Scientist: The feature that stands out on this target is a proline in a loop, with three binder side chains crowded against it in the starting complex. The target is a glutaredoxin from Chloroflexota, possibly one domain of a longer protein, and the binder is an 82-residue miniprotein.
Target: MNARKQRIGAEEAWQMLSQAKEVYVVNGRKIQHWQPDETNKEAILAKAIGRSGNLRAPTIKIGDSYIVGFNEALYEEMM
Starting binder: MKKKVIKLLKRLNKKALKKGIKDLTFYLGGNPVPIIPSENYLIVYFSKVNLEDFDDDPEAKEFGKELKELAKEDGSYVIKIQ

Folding the sequences together gives this model.
């Protein structure tokens, strides 16, 4: 596929997230954190995939970590 | 005005430079939006923002709306760091 915009479904999201050292998922004030592997894949995706069936936005990659969801303080902390 | 988004991007840029982080990537419901930390000008290339993938949280939605406005006006956006 070319560089055109694509929606990120659960399978593609896992291919991305599983390569990270750390994955953070924000739900309001709650922040959950995993080192992704096959044992926590379902737990991560249950929180990272939104109502649309796609990876929640915004998601930010900082170094070897992903942060799923919006939290400005966490973005700055993870730098 | 898109002041909140730009302020956040400037803060992230400043901290990334201090920490030696080479890039940041946003995923906004579509193609990745890479941001290369810079001391003078931050160039952000927005191609598309899919608001339906954003959380219902008001702050997340406002962030997404501001980003979508940037994407509509210009495929790239230059932020003077100074």
């Amino acid at each position: 596929m070319n560089a055109r915009k694509q929606r990120i479904g659960a399978e593609e999201a896992w291919q991305m997230l599983s390569q990270a050292k750390e994955v953070y998922v924000v739900n309001g004030r709650k922040i959950q954190h995993w080192q992704p592997d096959e044992t926590n894949k379902e737990a991560i995706l249950a929180k990272a995939i939104g109502r649309s069936g796609n990876l929640r936005a915004p998601t930010i990659k900082i170094g070897d970590s992903y942060i799923v969801g919006f939290n400005e303080a966490l973005y700055e902390e993870m730098m | 005005m898109k002041k909140k988004v730009i302020k956040l991007l400037k803060r992230l840029n400043k901290k990334a430079l201090k920490k030696g982080i080479k890039d940041l990537t946003f995923y906004l419901g579509g193609n990745p939006v890479p941001i290369i930390p810079s001391e003078n000008y931050l160039i952000v290339y927005f191609s598309k923002v899919n608001l339906e993938d954003f959380d219902d949280d008001p702050e997340a939605k406002e962030f997404g709306k501001e980003l979508k406005e940037l994407a509509k006006e210009d495929g790239s956006y230059v932020i003077k760091i100074q």
How does the starting binder hold on?

Colleague: First, a caution: everything here about structure and binding is calculated, and none of it has been measured. In the starting model, the binder's Leu28, Phe54 and Phe63 rest against that proline, the target's Pro58. Phe63 also reaches the target's Phe70. Next door, the binder's strand 1 pairs with the target's edge strand at Thr59 and Lys61, and its Tyr27 lies over Met16, Thr59 and Tyr66. Helix 1 covers the target's C-terminal end, from Glu72 to Met79. Acidic loop residues, Glu52, Asp53 and Asp55, face the target's Arg7 and Arg56.

Scientist: Take the first design: Leu24 to Met together with Phe54 to Arg. Leu24, in strand 1, touches the target's Ile62 and Met79, while Phe54, in a loop, covers Ala57 and Pro58. What happens?

Colleague: A predicted loss, so the starting binder stays the running best. Met24 keeps both of Leu24's contacts, but Arg54 only grazes Ala57 and no longer covers Pro58. A likely reason is that a charged side chain is a poor substitute for an aromatic ring on this greasy patch, though the two replacements aren't separated.

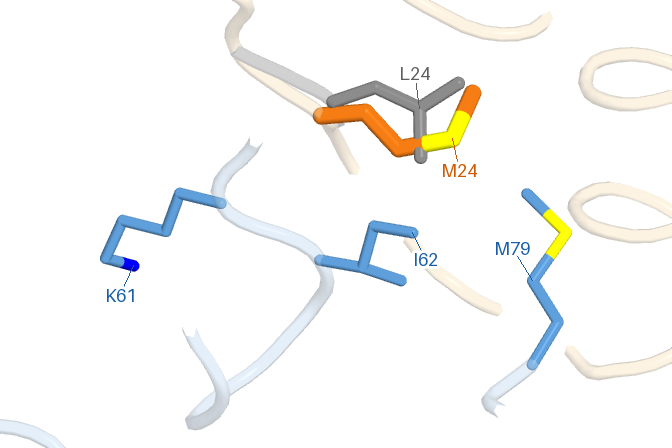
Leu24 to Met, with the old side chain in gray, the new one in orange and the target's Lys61, Ile62 and Met79 in blue. Each close-up shows one of several predicted models, with close polar atoms joined by dashes; the discussion ignores those that don't recur across predictions.

Scientist: Next, Gly30 to Lys with Glu59 to Pro. Gly30 sits in a loop, brushing the target's Gln6 and Ile8. Glu59, in helix 2, lies against Phe70.

Colleague: The calculation disfavors this design, and the running best is unchanged. Yet Lys30 gains plenty: contact with Gln6, Arg7 and Ile8, and a salt bridge with the target's Glu12. Pro59 still touches Phe70. Perhaps the new positive charge is poorly placed beside Arg7, but the proline could equally be at fault. More contacts needn't mean a better prediction.

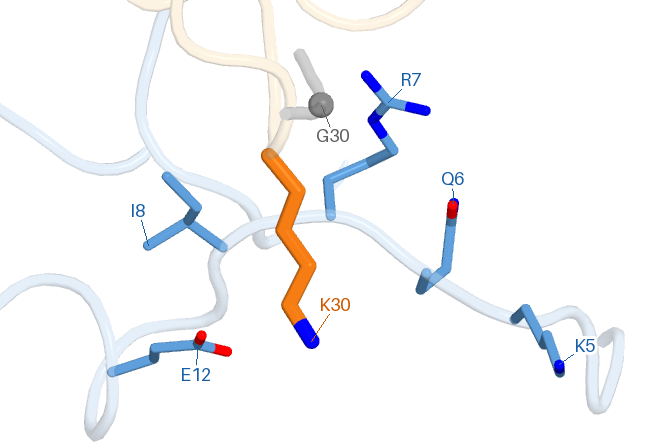
Gly30 to Lys, with the target's Lys5, Gln6, Arg7, Ile8 and Glu12 drawn.

Scientist: Now three at once: Thr25 to Val, Tyr27 to His and Gly29 to Met. Thr25 pairs through its backbone with the target's Lys61. Tyr27 pairs the same way with Thr59 and covers Met16, Thr59 and Tyr66. Gly29 barely meets the target.

Colleague: This one is predicted to bind much more weakly, and it is set aside. Both backbone pairings survive, and Met29 adds little. The visible change is that His27 no longer reaches Tyr66. Histidine is smaller and more polar than tyrosine, which may suit this pocket less well, but three replacements together can't settle that.

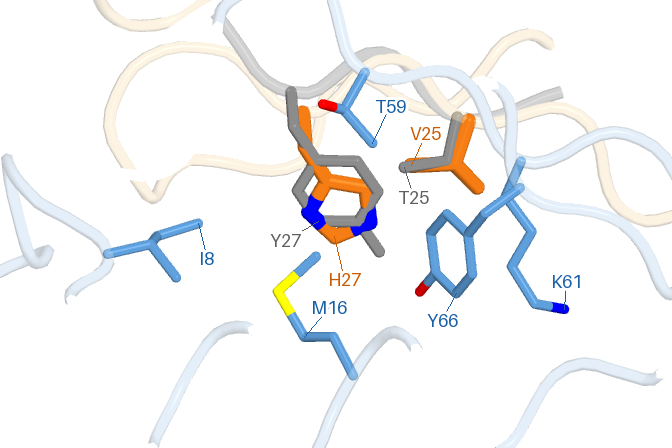
Tyr27 to His and Thr25 to Val, with the target's Ile8, Met16, Thr59, Lys61 and Tyr66 drawn.

Scientist: On helix 1, consider Lys15 to Arg and Lys19 to Val. The Lys15 side chain hydrogen-bonds to the backbone of the target's Glu76 and lies along Glu76 and Met79. Lys19 lies against Met79.

Colleague: Together they are predicted to be harmless, with no real change, so the running best stands. Arg15 and Val19 both still touch Met79, although the hydrogen bond to Glu76 is gone. Met79 is greasy and flexible, so it can probably accept several kinds of side chain.

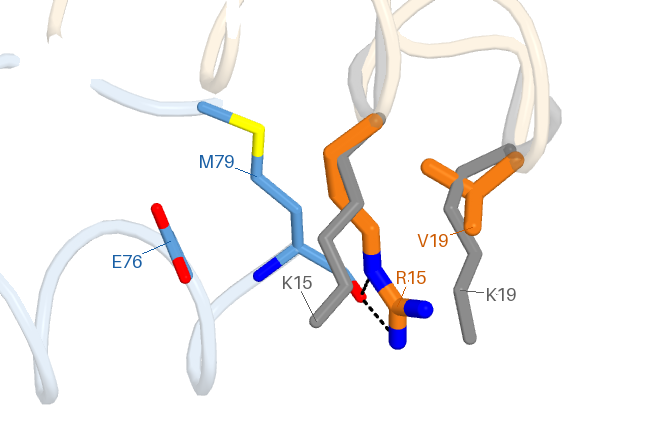
Lys15 to Arg and Lys19 to Val, with the target's Glu76 and Met79 drawn.

Scientist: And Ala16 to Gly with Glu59 to Leu? Ala16 just meets the target's Met79, and Glu59 is the residue against Phe70.

Colleague: Again the prediction hardly moves, and the design isn't carried forward. Gly16 still skims Met79 and Leu59 still lies on Phe70. With the same contacts kept on both sides, a flat result is unsurprising.

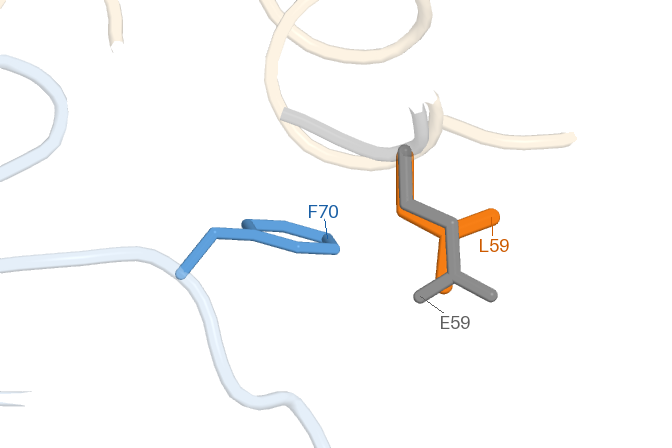
Glu59 to Leu, with the target's Phe70 drawn.

Scientist: A single replacement this time, Asp55 to Glu. Asp55 is a loop residue with a salt bridge to the target's Arg56 and a backbone hydrogen bond to Ala57.

Colleague: No meaningful difference is predicted, and the running best remains. That is striking, because Glu55 loses both bonds and only skims Arg51. Elsewhere, the Asn50 side chain gains a hydrogen bond to the backbone of the target's Gln6, and Glu52 now meets Ser52. Those new contacts may make up for the lost ones.

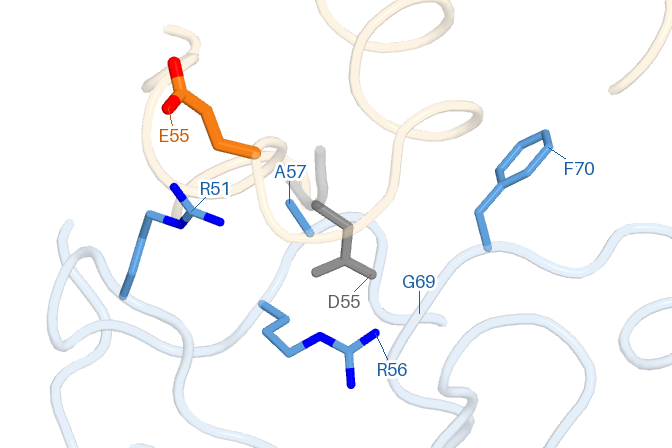
Asp55 to Glu, with the target's Arg51, Arg56, Ala57, Gly69 and Phe70 drawn.

Scientist: What about Asn40 to Lys with Val44 to Ile? Neither old residue has a steady contact with the target.

Colleague: A predicted gain, and both replacements are carried into the new running best. Lys40 and Ile44 don't touch the target either, so the contacts don't explain the improvement, and the two can't be told apart.

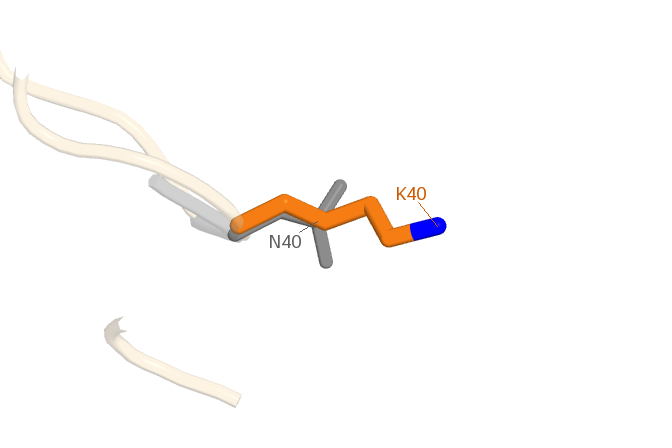
Asn40 to Lys, with no target residue close enough to be drawn.

Scientist: On that new background, Ala16 to Gln comes with Phe63 to Ile. Ala16 barely meets Met79, while Phe63, in helix 2, spans the target's Pro58 and Phe70.

Colleague: The predicted loss is large, and the running best holds. Ile63 keeps Phe70 but lets go of Pro58, and the binder's Leu28 leaves Pro58 too. Gln16 still only skims Met79. Isoleucine is smaller than phenylalanine and has no ring, so it probably can't span both target residues, though Gln16 may contribute.

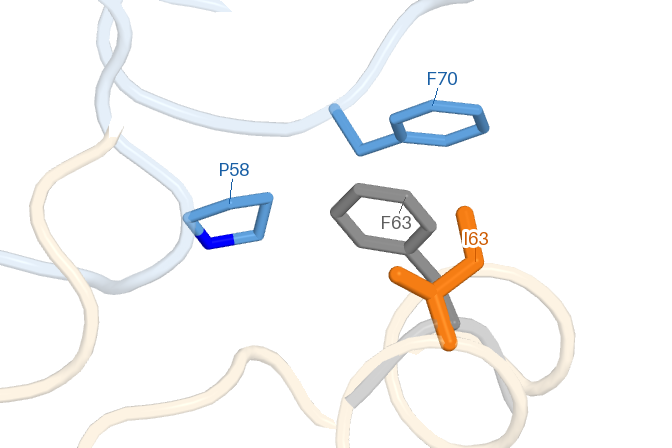
Phe63 to Ile, with the target's Pro58 and Phe70 drawn.

Scientist: Tyr27 returns, alone this time, as Tyr27 to Asn. The tyrosine still covers Met16, Thr59 and Tyr66 and pairs with Thr59.

Colleague: Here too the design is predicted to be far worse, and it is dropped. Asn27 keeps the backbone pairing and touches Thr59, but loses Met16 and Tyr66. Being the only replacement, it isolates the position: the tyrosine side chain matters in the prediction, probably because a small polar group can't fill the same greasy space.

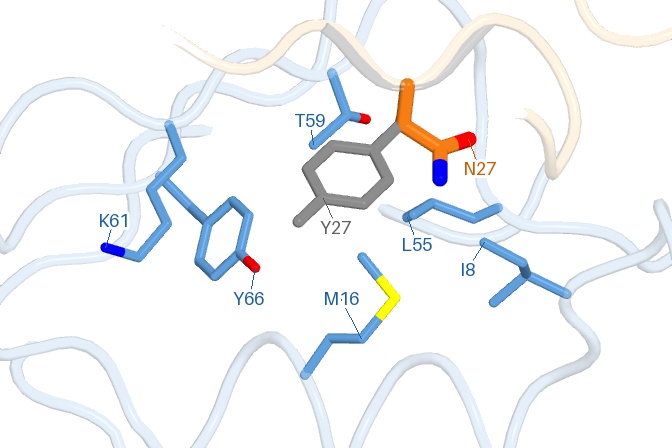
Tyr27 to Asn, with the target's Ile8, Met16, Leu55, Thr59, Lys61 and Tyr66 drawn.

Scientist: Ser47 to Gly is another single replacement, in a loop with no steady target contact.

Colleague: It is favored by the calculation and becomes part of the running best. Gly47 doesn't touch the target. On helix 1, the Lys19 side chain now hydrogen-bonds to the backbone of the target's Met79, but whether that accounts for the gain is unclear.

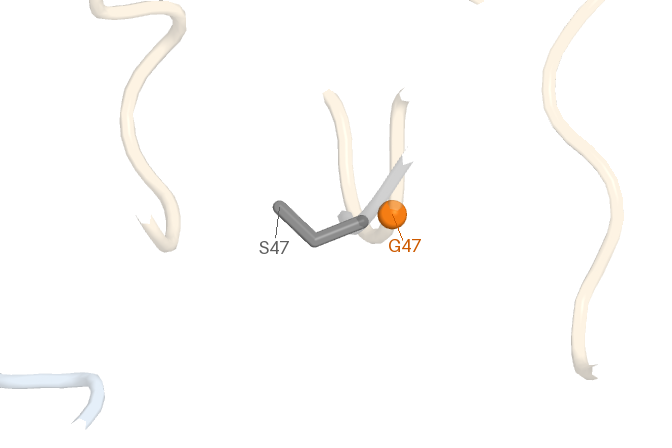
Ser47 to Gly, with no target residue close enough to be drawn.

Scientist: Then Pro37 to Phe and Asp57 to Thr, both in loops and both without steady target contact beforehand.

Colleague: The outcome is about level, so neither is kept. Phe37 does reach the target's Met79, while Thr57 touches nothing. Meanwhile, the binder's Phe26 trades Tyr75 for Pro58. One more greasy contact at Met79 seems to add little by itself.

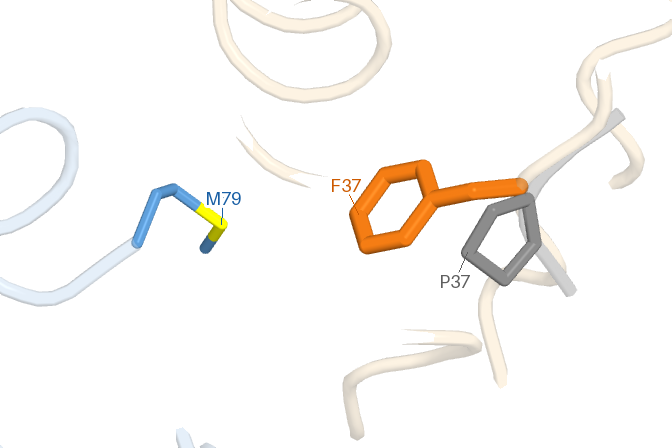
Pro37 to Phe, with the target's Met79 drawn.

Scientist: Two aromatics change in the next design: Phe54 to Ile and Phe63 to Met. Phe54 covers Ala57 and Pro58, and Phe63 covers Pro58 and Phe70.

Colleague: It is predicted to be strongly harmful, and the running best stays put. Ile54 only skims Ala57, and Met63 holds Phe70 but not Pro58. Between them, the replacements strip both rings from the proline, which probably explains much of the loss, though not how it divides.

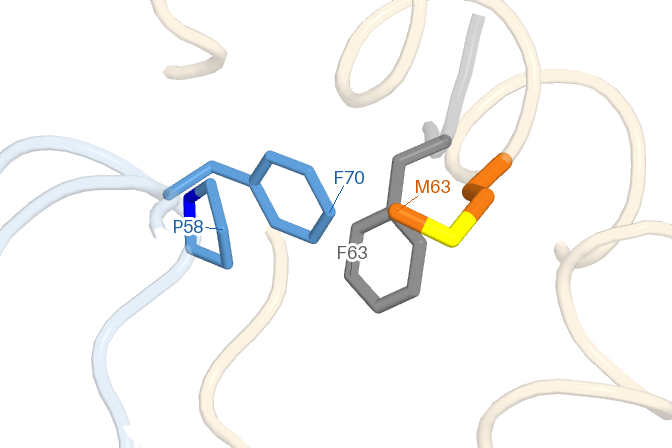
Phe63 to Met, with the target's Pro58 and Phe70 drawn.

Scientist: Leu24 to Ile comes with Val49 to Ile. Leu24 now touches the target's Ile60, Ile62 and Met79, and Val49 touches nothing steadily.

Colleague: Harmless, by the prediction, but no better, so the running best is kept. Ile24 holds Ile60 and Met79 while giving up Ile62, and Ile49 stays clear of the target. The two side chains at 24 are alike in size and greasiness, which fits a level result.

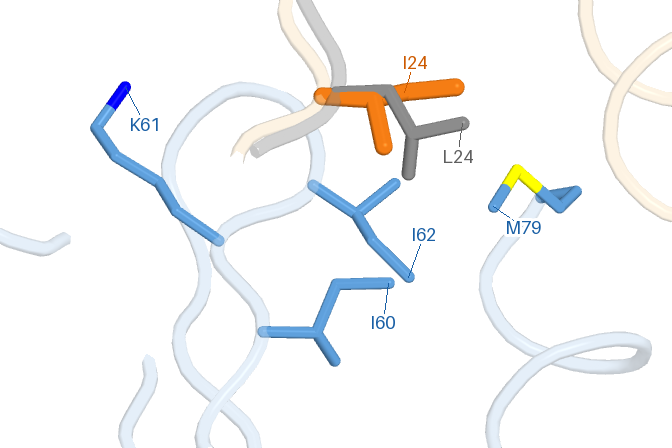
Leu24 to Ile, with the target's Ile60, Lys61, Ile62 and Met79 drawn.

Scientist: Position 24 again: Leu24 to Phe, with Asn31 to Gly and Gly75 to Lys. Asn31 only brushes the target's Gln6, and Gly75 is away from the interface.

Colleague: This design is predicted to bind more tightly, and all three replacements join the running best. Phe24 lies on Ile60 and Met79, and Ala16 now settles against Met79 as well. Gly31 still brushes Gln6, and Lys75 touches nothing. A larger aromatic side chain may suit that greasy surface, but the gain belongs to the trio.

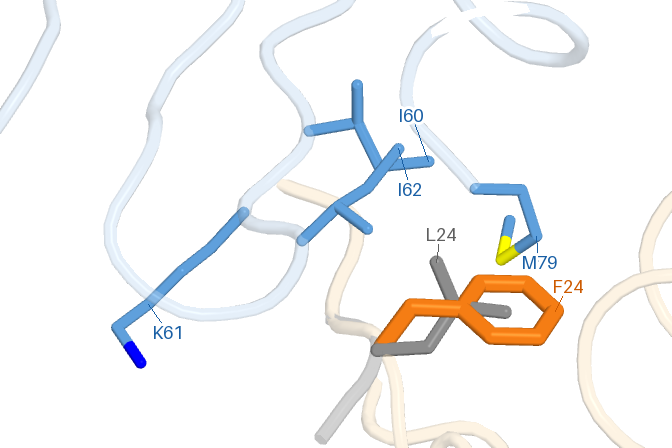
Leu24 to Phe, with the target's Ile60, Lys61, Ile62 and Met79 drawn.

Scientist: Phe26 to Trp stands alone. Phe26, in strand 1, touches the target's Ile60 and Tyr75.

Colleague: A large predicted loss, so Phe26 stays. Oddly, Trp26 keeps both contacts and adds Pro58. The contact list doesn't explain the result; the bulkier side chain may simply fit less comfortably.

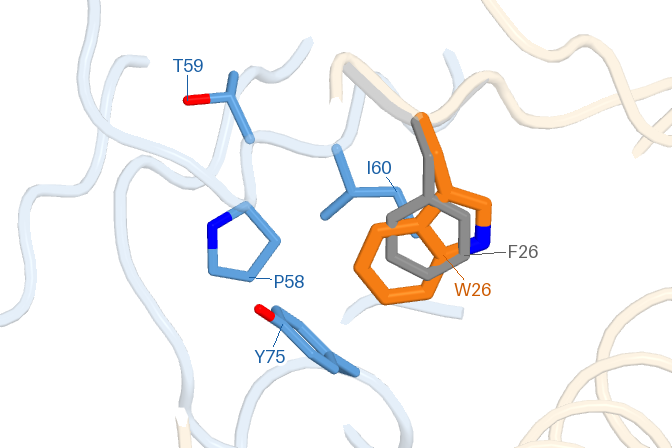
Phe26 to Trp, with the target's Pro58, Thr59, Ile60 and Tyr75 drawn.

Scientist: Three polar positions now: Lys19 to Tyr, Asp53 to Tyr and Asp55 to Gln. Lys19 bonds to the Met79 backbone. Asp53 has a salt bridge with the target's Arg7 and hydrogen bonds to Ser52, Asn54 and Ala57. Asp55 has its salt bridge with Arg56.

Colleague: The calculation strongly disfavors this design, and the running best survives. The model no longer settles on a trustworthy placement for the binder, so no new contacts can be read. Losing two negative charges opposite arginines is a plausible cause, but the three replacements aren't separated.

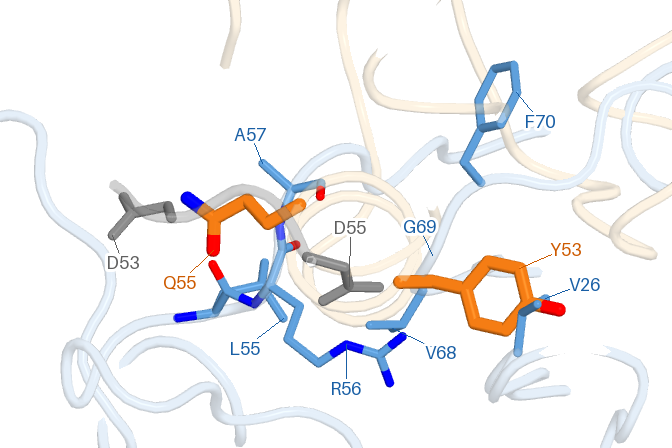
Asp53 to Tyr and Asp55 to Gln, laid onto the earlier design's pose, with the target's Val26, Leu55, Arg56, Ala57, Val68, Gly69 and Phe70 drawn.

Scientist: And Phe54 to Ile with Phe63 to Val, the same two aromatics that cover Pro58?

Colleague: Much weaker binding is predicted, and the design is rejected. Ile54 skims Ala57, Val63 keeps only Phe70, and the whole binder shifts, losing Lys15's bond to the Glu76 backbone and a bond from Gly29's backbone to Arg7. Smaller side chains without rings probably leave Pro58 poorly covered.

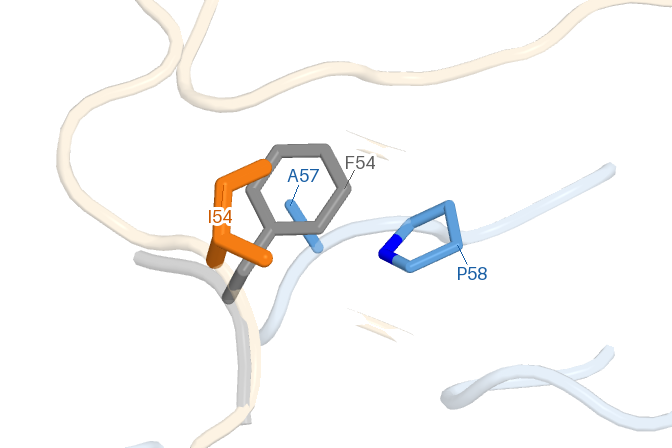
Phe54 to Ile, with the target's Ala57 and Pro58 drawn.

Scientist: So which design finishes best?

Colleague: The one carrying Leu24 to Phe, Asn31 to Gly, Asn40 to Lys, Val44 to Ile, Ser47 to Gly and Gly75 to Lys. Its predicted gain over the starting binder is large.
Final binder: MKKKVIKLLKRLNKKALKKGIKDFTFYLGGGPVPIIPSEKYLIIYFGKVNLEDFDDDPEAKEFGKELKELAKEDKSYVIKIQ

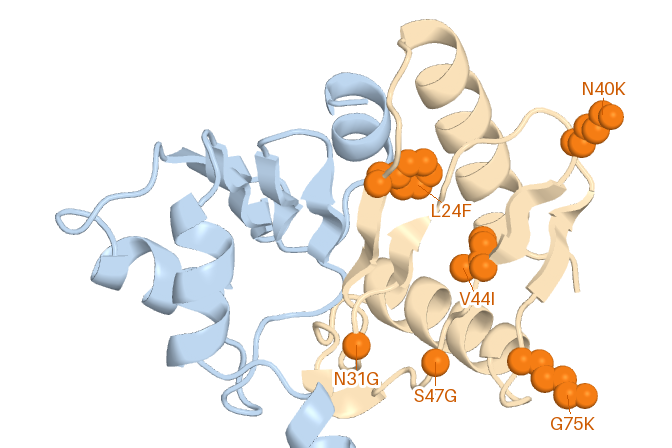
The whole final complex, with the target in pale blue, the binder in pale orange and the side chains that differ from the start as orange spheres.

Scientist: What does this target want from a binder, then?

Colleague: The predictions favor aromatic side chains around Pro58. Phe63 should span Pro58 and Phe70: Ile, Met and Val there all came with large predicted losses, always alongside another replacement. Phe54 looks similar, since Arg and Ile both accompanied losses. In strand 1, Tyr27 and Phe26 have the clearest support, because Asn and Trp, each tested alone, were strongly disfavored. Position 24 needs something greasy; Phe arrived with a gain, Ile with no change.

Scientist: And the charged and outer positions?

Colleague: Keep acids facing Arg7 and Arg56, especially Asp53, though its importance is inferred from a mixed design. Asp55 can become Glu without predicted harm. Helix 1 is more forgiving where it meets Met79, at least for Arg15 with Val19. Avoid trimming the aromatics, putting charge on the proline patch, or trusting extra contacts alone. And don't ignore residues away from the interface: Ser47 to Gly was predicted to help without touching the target, for reasons the contacts don't show.